User: How does this 80-residue minibinder sit on its target, a bacterial restriction endonuclease?

Starting design: SEEARQRRELARLFRELGDLAFALFVENRGDRRKKNAYAAVVFEAQELARNSRDPGHPLDETFEELRQIYRDLERIKAGI

Target, possibly one domain of the enzyme: MDTQTIEILGRNRLIDELLVAGLEVALPLRDRGIDLVAYVDLAAVVSRFAAVPIQMKVASTRAFSIDTKYAKISNLVIAYVWGLRAPEHAQSFALTYSEAVDIAKAMGWTETASWAKGAYSTSAPSKKLCELLAPYKMSPDAWRKKVSTITNIPLKKSPQSNRR

The two are predicted to dock like this:
């Protein structure tokens, strides 16, 4: 399965999860390192909307990376999608930059030469890393909670539809 | 300094474009494609307003980004 197909499958999965969570999704017009924008349309209640930019990191099996340049993007969520070789078994994780740094600290990565140069990545996530990621596994309810926390806007739980 | 003045002016212009994009977002809420496109512009303009004040963002690139936001708004209006 080629890289373009993996990216399409990952994006479709994230869009599905976000829509089921009751969020709206915008696709940026130009590639500036943001793949999706999840938002809540508050214009009927307040003259604004709240947005969470999403950088996706997709893999046919497993991979994990953090780039320190992400510190500069307000409200950024880094969304990892694993297992896209068998999409029906794929899973997603979502971290703010601060949460990703906390994982990097727990893994000892912040002490490496790679980190000093602005990034750390692995194509073979360890058992320890997988355990640290478990609390960040996404479902529509988990997406709603993450967006609510980031934007500081309480969001109502959507009725759960049958998963497909 | 002159650079600081230019950065404040750029930030103001990006905020104004973000406000325009938001008005267009509201006006076009019944058209999901345009609504979502304008929402993306609102987000980008807000980020650029913030980043334009950072000396680490080259001024020439920031001016080009301003022109690109204007083009994006025109393309959305035209129904791209």
């Amino acid at each position: 399965m080629d890289t373009q197909t993996i990216e399409i499958l990952g994006r479709n999965r994230l869009i599905d999860e976000l829509l089921v969570a009751g969020l709206e999704v915008a696709l940026p017009l130009r590639d500036r390192g943001i793949d999706l924008v999840a938002y809540v349309d508050l214009a009927a209640v307040v003259s604004r909307f709240a947005a969470v930019p999403i950088q996706m990191k997709v893999a046919s099996t497993r991979a994990f990376s953090i780039d320190t340049k992400y510190a500069k993007i307000s409200n950024l969520v880094i969304a990892y999608v694993w297992g896209l070789r068998a999409p029906e078994h794929a899973q997603s994780f979502a971290l703010t930059y601060s949460e990703a740094v906390d994982i990097a600290k727990a893994m000892g990565w912040t002490e490496t030469a790679s980190w000093a140069k602005g990034a750390y990545s692995t194509s073979a996530p360890s058992k320890k890393l997988c355990e640290l990621l478990a609390p960040y596994k996404m479902s529509p309810d988990a997406w709603r909670k993450k967006v609510s926390t980031i934007t500081n806007i309480p969001l109502k739980k959507s009725p759960q539809s049958n998963r497909r | 300094s002159e650079e600081a003045r230019q950065r404040r002016e750029l930030a103001r212009l990006f905020r104004e474009l973000g406000d325009l994009a938001f008005a267009l977002f509201v006006e076009n809420r019944g058209d999901r494609r345009k609504k979502n496109a304008y929402a993306a512009v609102v987000f980008e303009a807000q980020e650029l307003a913030r980043n334009s004040r950072d000396p680490g963002h080259p001024l020439d690139e920031t001016f080009e980004e301003l022109r690109q936001i204007y083009r994006d708004l025109e393309r959305i209006k035209a129904g791209i």

Reply: Helix 2 lies across the target's strands, meeting Val37, Tyr39 and Pro53. Helix 1 reaches the target loop around Phe49, while acidic side chains on helices 2 and 3 face target Arg30 and Arg32. All structures and binding outcomes here are predicted, not measured.

User: We'll call the best so far the working design. Binder Lys35 forms salt bridges with target Glu24 and Asp41 and touches Tyr39. Is my colleague right that K35F weakens binding?

Reply: Yes, predicted binding is far worse, and the binder cannot be placed reliably. A neutral ring probably suits those acidic neighbours poorly.

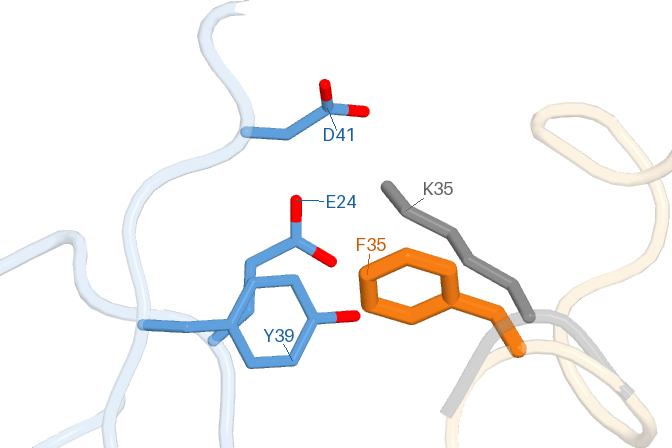
K35F laid onto the earlier pose, with the old side chain gray, the new one orange, and target Glu24, Tyr39 and Asp41 blue. The close-ups each come from a single predicted structure, whose polar contacts are dashed; the text goes by what most predictions agree on, which may be fewer bonds.

User: Binder Leu48 grazes target Arg32, and binder Asn51 has no steady partner. Characterise the effect of L48I with N51D.

Reply: Neutral: predicted binding is about the same, so neither is kept. Ile48 rests against target Arg32 and Asp51 pairs with its charge, but binder Glu65 loses its bridge to target Arg30. Gain and loss may cancel.

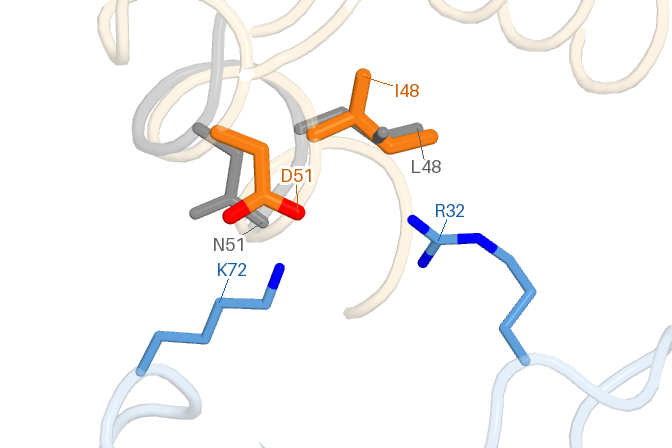
L48I and N51D with target Arg32 and Lys72.

User: Back at binder Lys35, between target Glu24 and Asp41, is K35R enhancing, neutral or detrimental?

Reply: Neutral in the prediction, so lysine stays. Arginine retains only the bridge to target Glu24, suggesting that a positive charge there matters more than the other contacts.

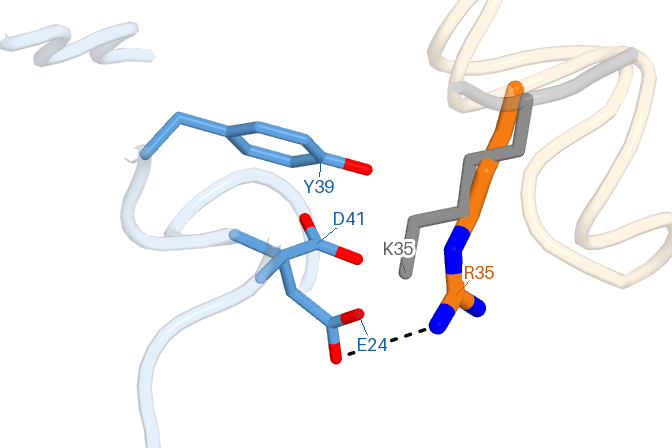
K35R with target Glu24, Tyr39 and Asp41.

User: Binder Phe43 lies against target Val37 and Pro53, and binder Glu65 bridges to target Arg30 and Arg32. Does F43M with E65K hurt or help?

Reply: It hurts predicted binding badly. Met43 keeps the ring's partners and adds target Ala51, but Lys65 finds no steady partner. Reversing a charge beside arginines is a plausible cause, though neither swap is isolated.

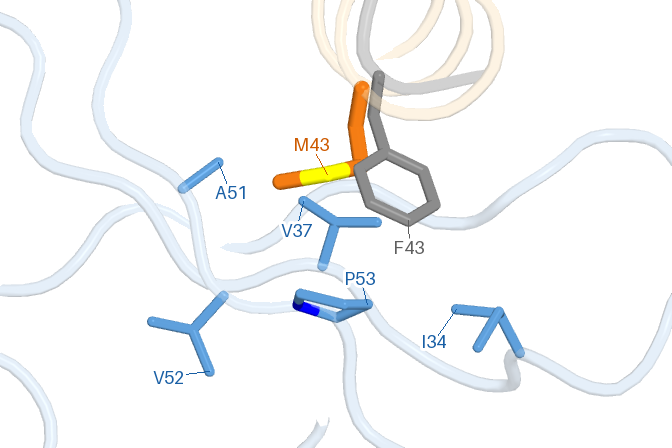
F43M with target Val37, Ala51 and Pro53.

User: Binder Asn36 hydrogen-bonds to the target's Val25 backbone and Tyr39, and touches Ala26. Following N36F, how does the binder compare with the working design?

Reply: It is predicted to bind far worse. Phe36 only brushes those residues and target Glu24. Its ring cannot make the hydrogen bonds and is probably too bulky for this spot.

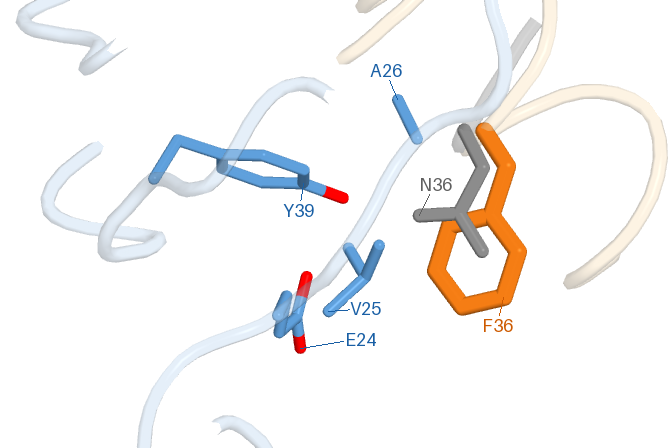
N36F with target Glu24, Val25, Ala26 and Tyr39.

User: Binder Phe22 nestles against target Ala43, Ser47, Arg48 and Phe49, and binder Phe43 against target Val37 and Pro53. Is binding lost with F22Q plus F43I?

Reply: Yes, predicted binding declines. Gln22 merely skims target Val46 and Ser47, while Ile43 trades target Pro53 for Ala51. Losing either ring's broad nonpolar surface could be responsible.

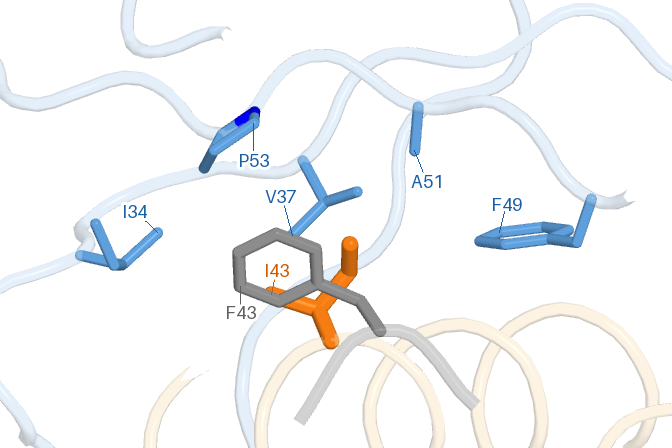
F43I with target Val37, Ala51 and Pro53.

User: Binder Val42 touches target Phe49, while binder Gln46 has no lasting contact. My colleague expects V42T with Q46L to bind more poorly. Do you agree?

Reply: No, it is predicted to bind more strongly, and it becomes the working design. Thr42 still meets target Phe49, and Leu46 reaches target Val46. Binder Phe22 also shifts from target Ser47 to Ala44 and Val45. Added nonpolar contact may explain the gain, but neither swap can take sole credit.

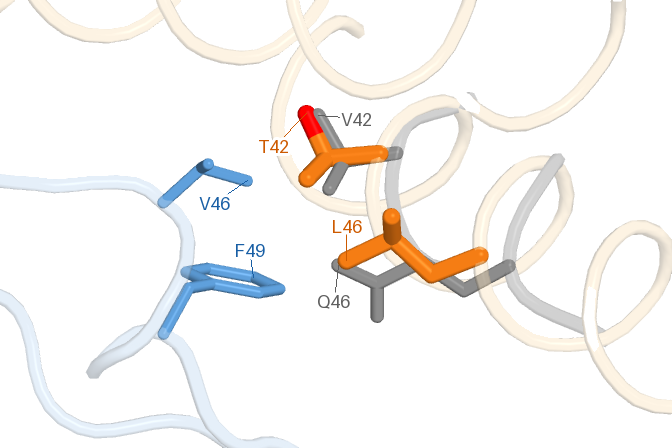
V42T and Q46L with target Val46 and Phe49.

User: Binder Asn36 still hydrogen-bonds to target Val25 and Tyr39. How would you characterise N36D?

Reply: Unfavourable: modelled binding suffers. Asp36 keeps target Tyr39 and Ala26, but loses the backbone bond and puts a negative charge near target Glu24. Unlike asparagine, aspartate has no side-chain hydrogen-bond donor. That and the repulsion may be costly in this particular design.

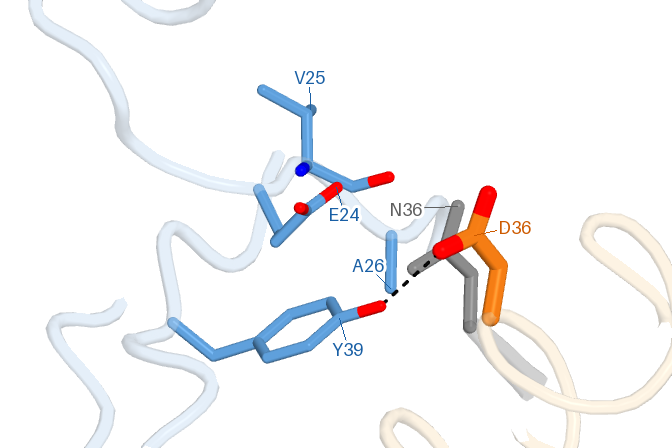
N36D with target Glu24, Val25, Ala26 and Tyr39.

User: In the working design, binder Glu47 hydrogen-bonds to the backbone and side chain of target Ser74. Classify E47I: enhancing, neutral or detrimental?

Reply: Strongly detrimental to predicted affinity. Ile47 makes no lasting contact. Its side chain cannot accept hydrogen bonds, and this design appears to rely on those to target Ser74.

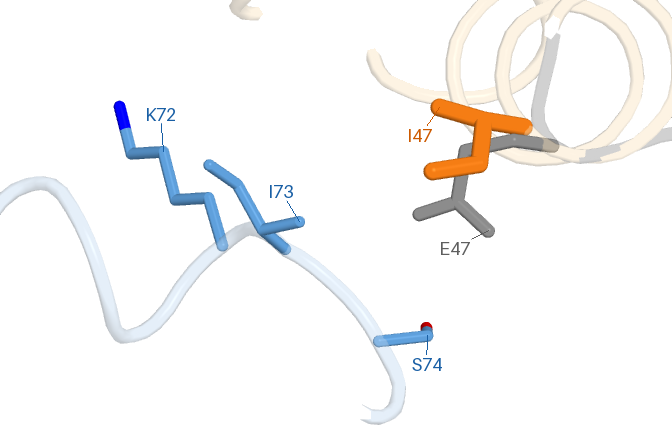
E47I with target Lys72, Ile73 and Ser74.

User: Binder Phe25 leans on target Tyr39 and Asp41. Say whether F25L hurts or helps.

Reply: It helps predicted binding, and joins V42T and Q46L in the working design. Leu25 contacts target Phe49 instead. Binder Phe22 moves onto target Ser47 and Arg48, and binder Ala40 meets target Leu29. The smaller side chain may let the helices settle more snugly.

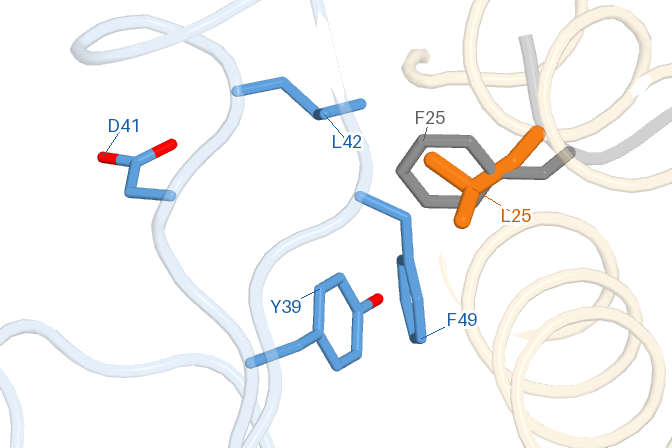
F25L with target Tyr39, Asp41, Leu42 and Phe49.

User: Binder Ile69, on helix 3, has no regular target partner. How does the design compare after I69V?

Reply: It is expected to bind comparably, and isoleucine stays. Val69 also stays clear of the target, which probably explains why trimming it matters little.

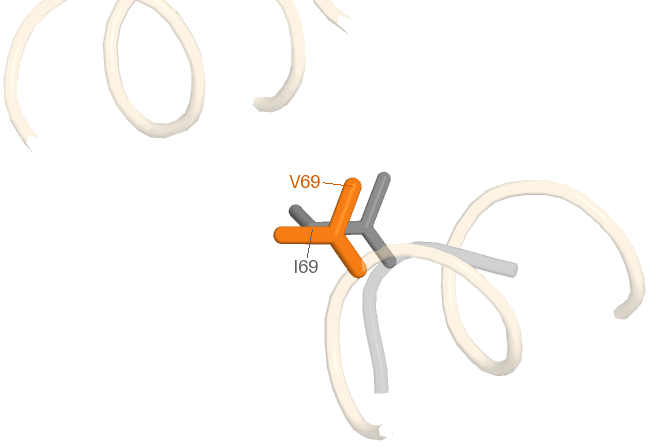
I69V, with no target residue near enough to draw.

User: Binder Phe22 now touches target Leu42, Ser47, Arg48 and Phe49, and binder Asn36 retains its bonds to target Val25 and Tyr39. Is binding lost with F22L plus N36M?

Reply: Yes, computed binding declines. Leu22 keeps only target Arg48 and Phe49, and Met36 touches target Ala26 and Leu27 without hydrogen bonds. Binder Leu25 also loses target Phe49. Reduced packing, missing bonds or both could be responsible.

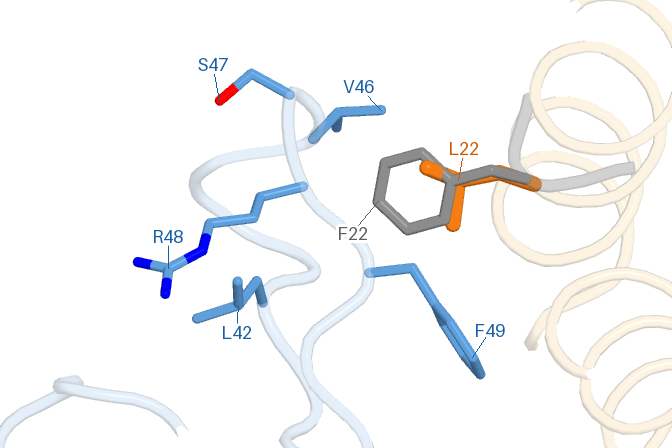
F22L with target Leu42, Ser47, Arg48 and Phe49.

User: Binder Glu44 forms salt bridges with target Arg30 and Arg32. Is E44K a poorer binder, as my colleague thinks?

Reply: Yes, far poorer by prediction, with no trustworthy placement on the target. Lysine likely turns attraction to those arginines into repulsion.

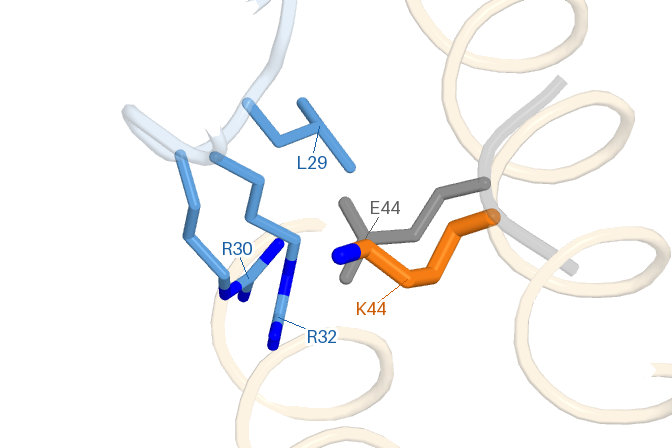
E44K laid onto the earlier pose, with target Leu29, Arg30 and Arg32.

User: The binder's own Arg32 pairs with target Glu24. Characterise the effect of R32K.

Reply: Neutral: modelled binding is essentially unaltered, so arginine stays. Lys32 makes the same salt bridge, suggesting that either positive side chain serves.

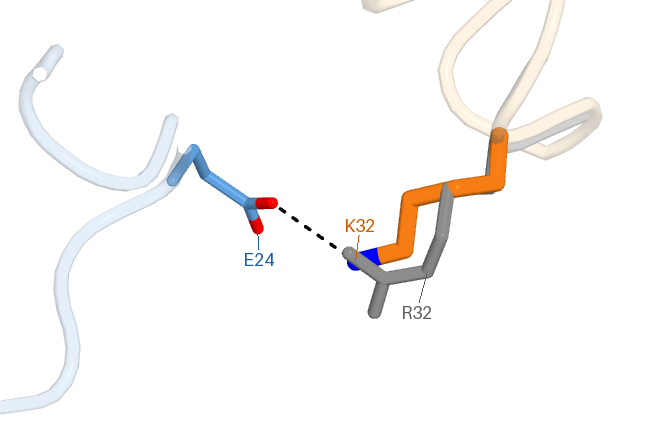
R32K with target Glu24.

User: Binder Asn36 bonds to target Val25 and Tyr39, while binder Glu47 now only grazes target Ile73 and Ser74. How would you classify N36D with E47M?

Reply: Neutral for predicted affinity, and neither is kept. Asp36 bonds to target Tyr39 but sits near Glu24's like charge. Met47 brushes target Arg32 and Ile34, and binder Phe43 gains contact with that isoleucine. Glu47 may be dispensable once its hydrogen bonds are gone. Why aspartate is tolerated here is unclear.

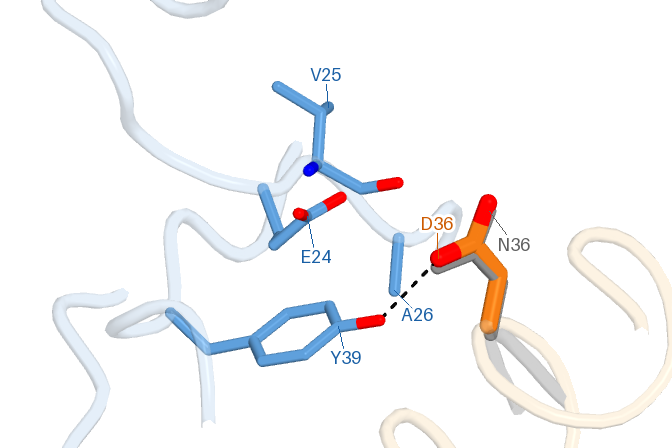
N36D with target Glu24, Val25, Ala26 and Tyr39.

User: Binder Ala39 tucks against target Tyr39 and Phe49. Does A39W help or hurt?

Reply: It hurts predicted binding severely, leaving no dependable model of the complex. There is probably too little room for tryptophan against those rings.

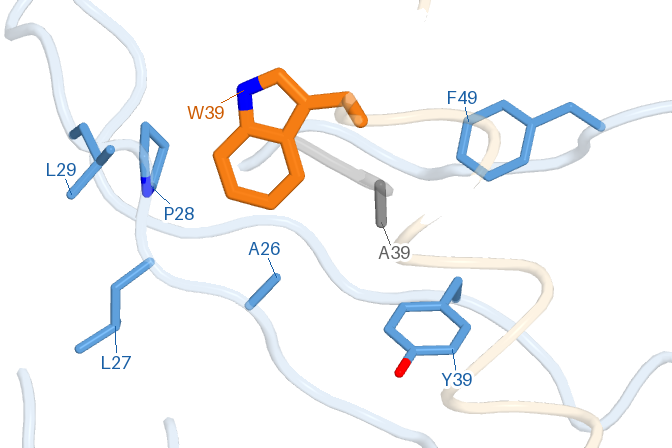
A39W laid onto the earlier pose, with target Ala26, Leu29, Tyr39 and Phe49.

User: Binder Asp31, in a loop, has no steady target contact, and binder Asn36 bonds to target Val25 and Tyr39. Following D31N with N36D, how does the design compare?

Reply: It is predicted to bind comparably, so the working design stands. Asn31 finds no partner, and Asp36 keeps target Ala26 and Tyr39 while lying near Glu24. Removing one negative charge might offset adding another, or F25L may have changed what is tolerated. The contacts don't settle it.

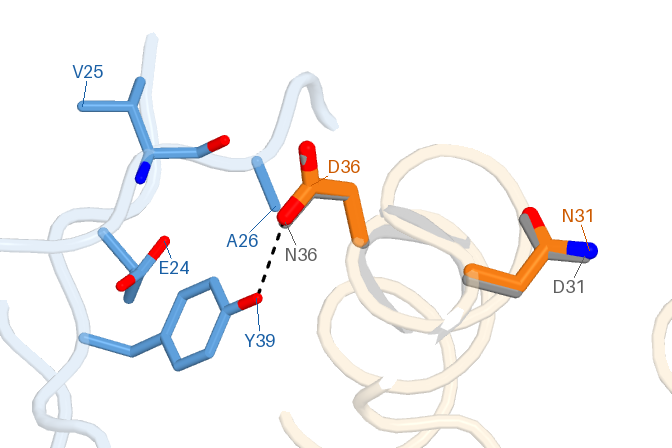
N36D and D31N with target Glu24, Val25, Ala26 and Tyr39.

User: Which design is best overall?

Reply: The one carrying F25L, V42T and Q46L, which is predicted to bind far better than the start and has a confidently modelled interface.

Final design: SEEARQRRELARLFRELGDLAFALLVENRGDRRKKNAYAAVTFEALELARNSRDPGHPLDETFEELRQIYRDLERIKAGI

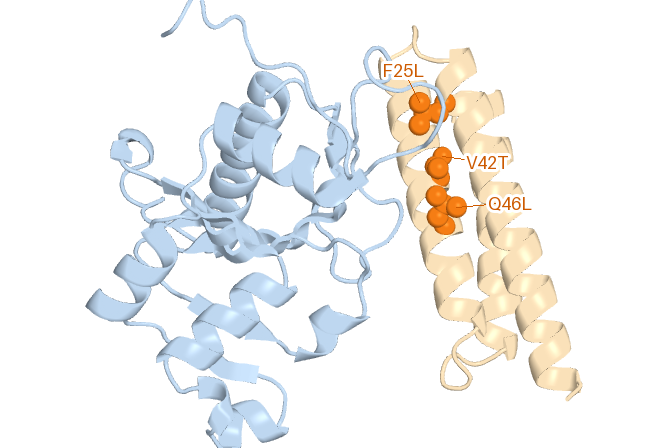
The final complex, with the target pale blue, the binder pale orange, and side chains that differ from the start as orange spheres.

User: What does this target want from a binder?

Reply: The predictions favor a nonpolar centre around target Phe49, covered by binder Phe22, Leu25, Ala39, Thr42 and Phe43. Keep binder position 39 small, and prefer leucine to phenylalanine at 25. Rings at 22 and 43 look safest, though they are only replaced alongside other swaps. Thr42 and Leu46 are supported as a pair, even though Leu46 has no steady contact in the final model.

Around that centre, they favor complementary charges: lysine or arginine at binder positions 32 and 35 for target Glu24, and acidic side chains at binder positions 44, 65 and 72 for target Arg30 and Arg32. Asparagine is the safest choice at binder position 36, where it bonds to the target's Val25 backbone and Tyr39. Aspartate is tolerated there only in some combinations.

Avoid large nonpolar side chains at binder positions 35, 36 and 39, positive charges facing the target's arginines, and replacing binder Glu47 while it hydrogen-bonds to target Ser74.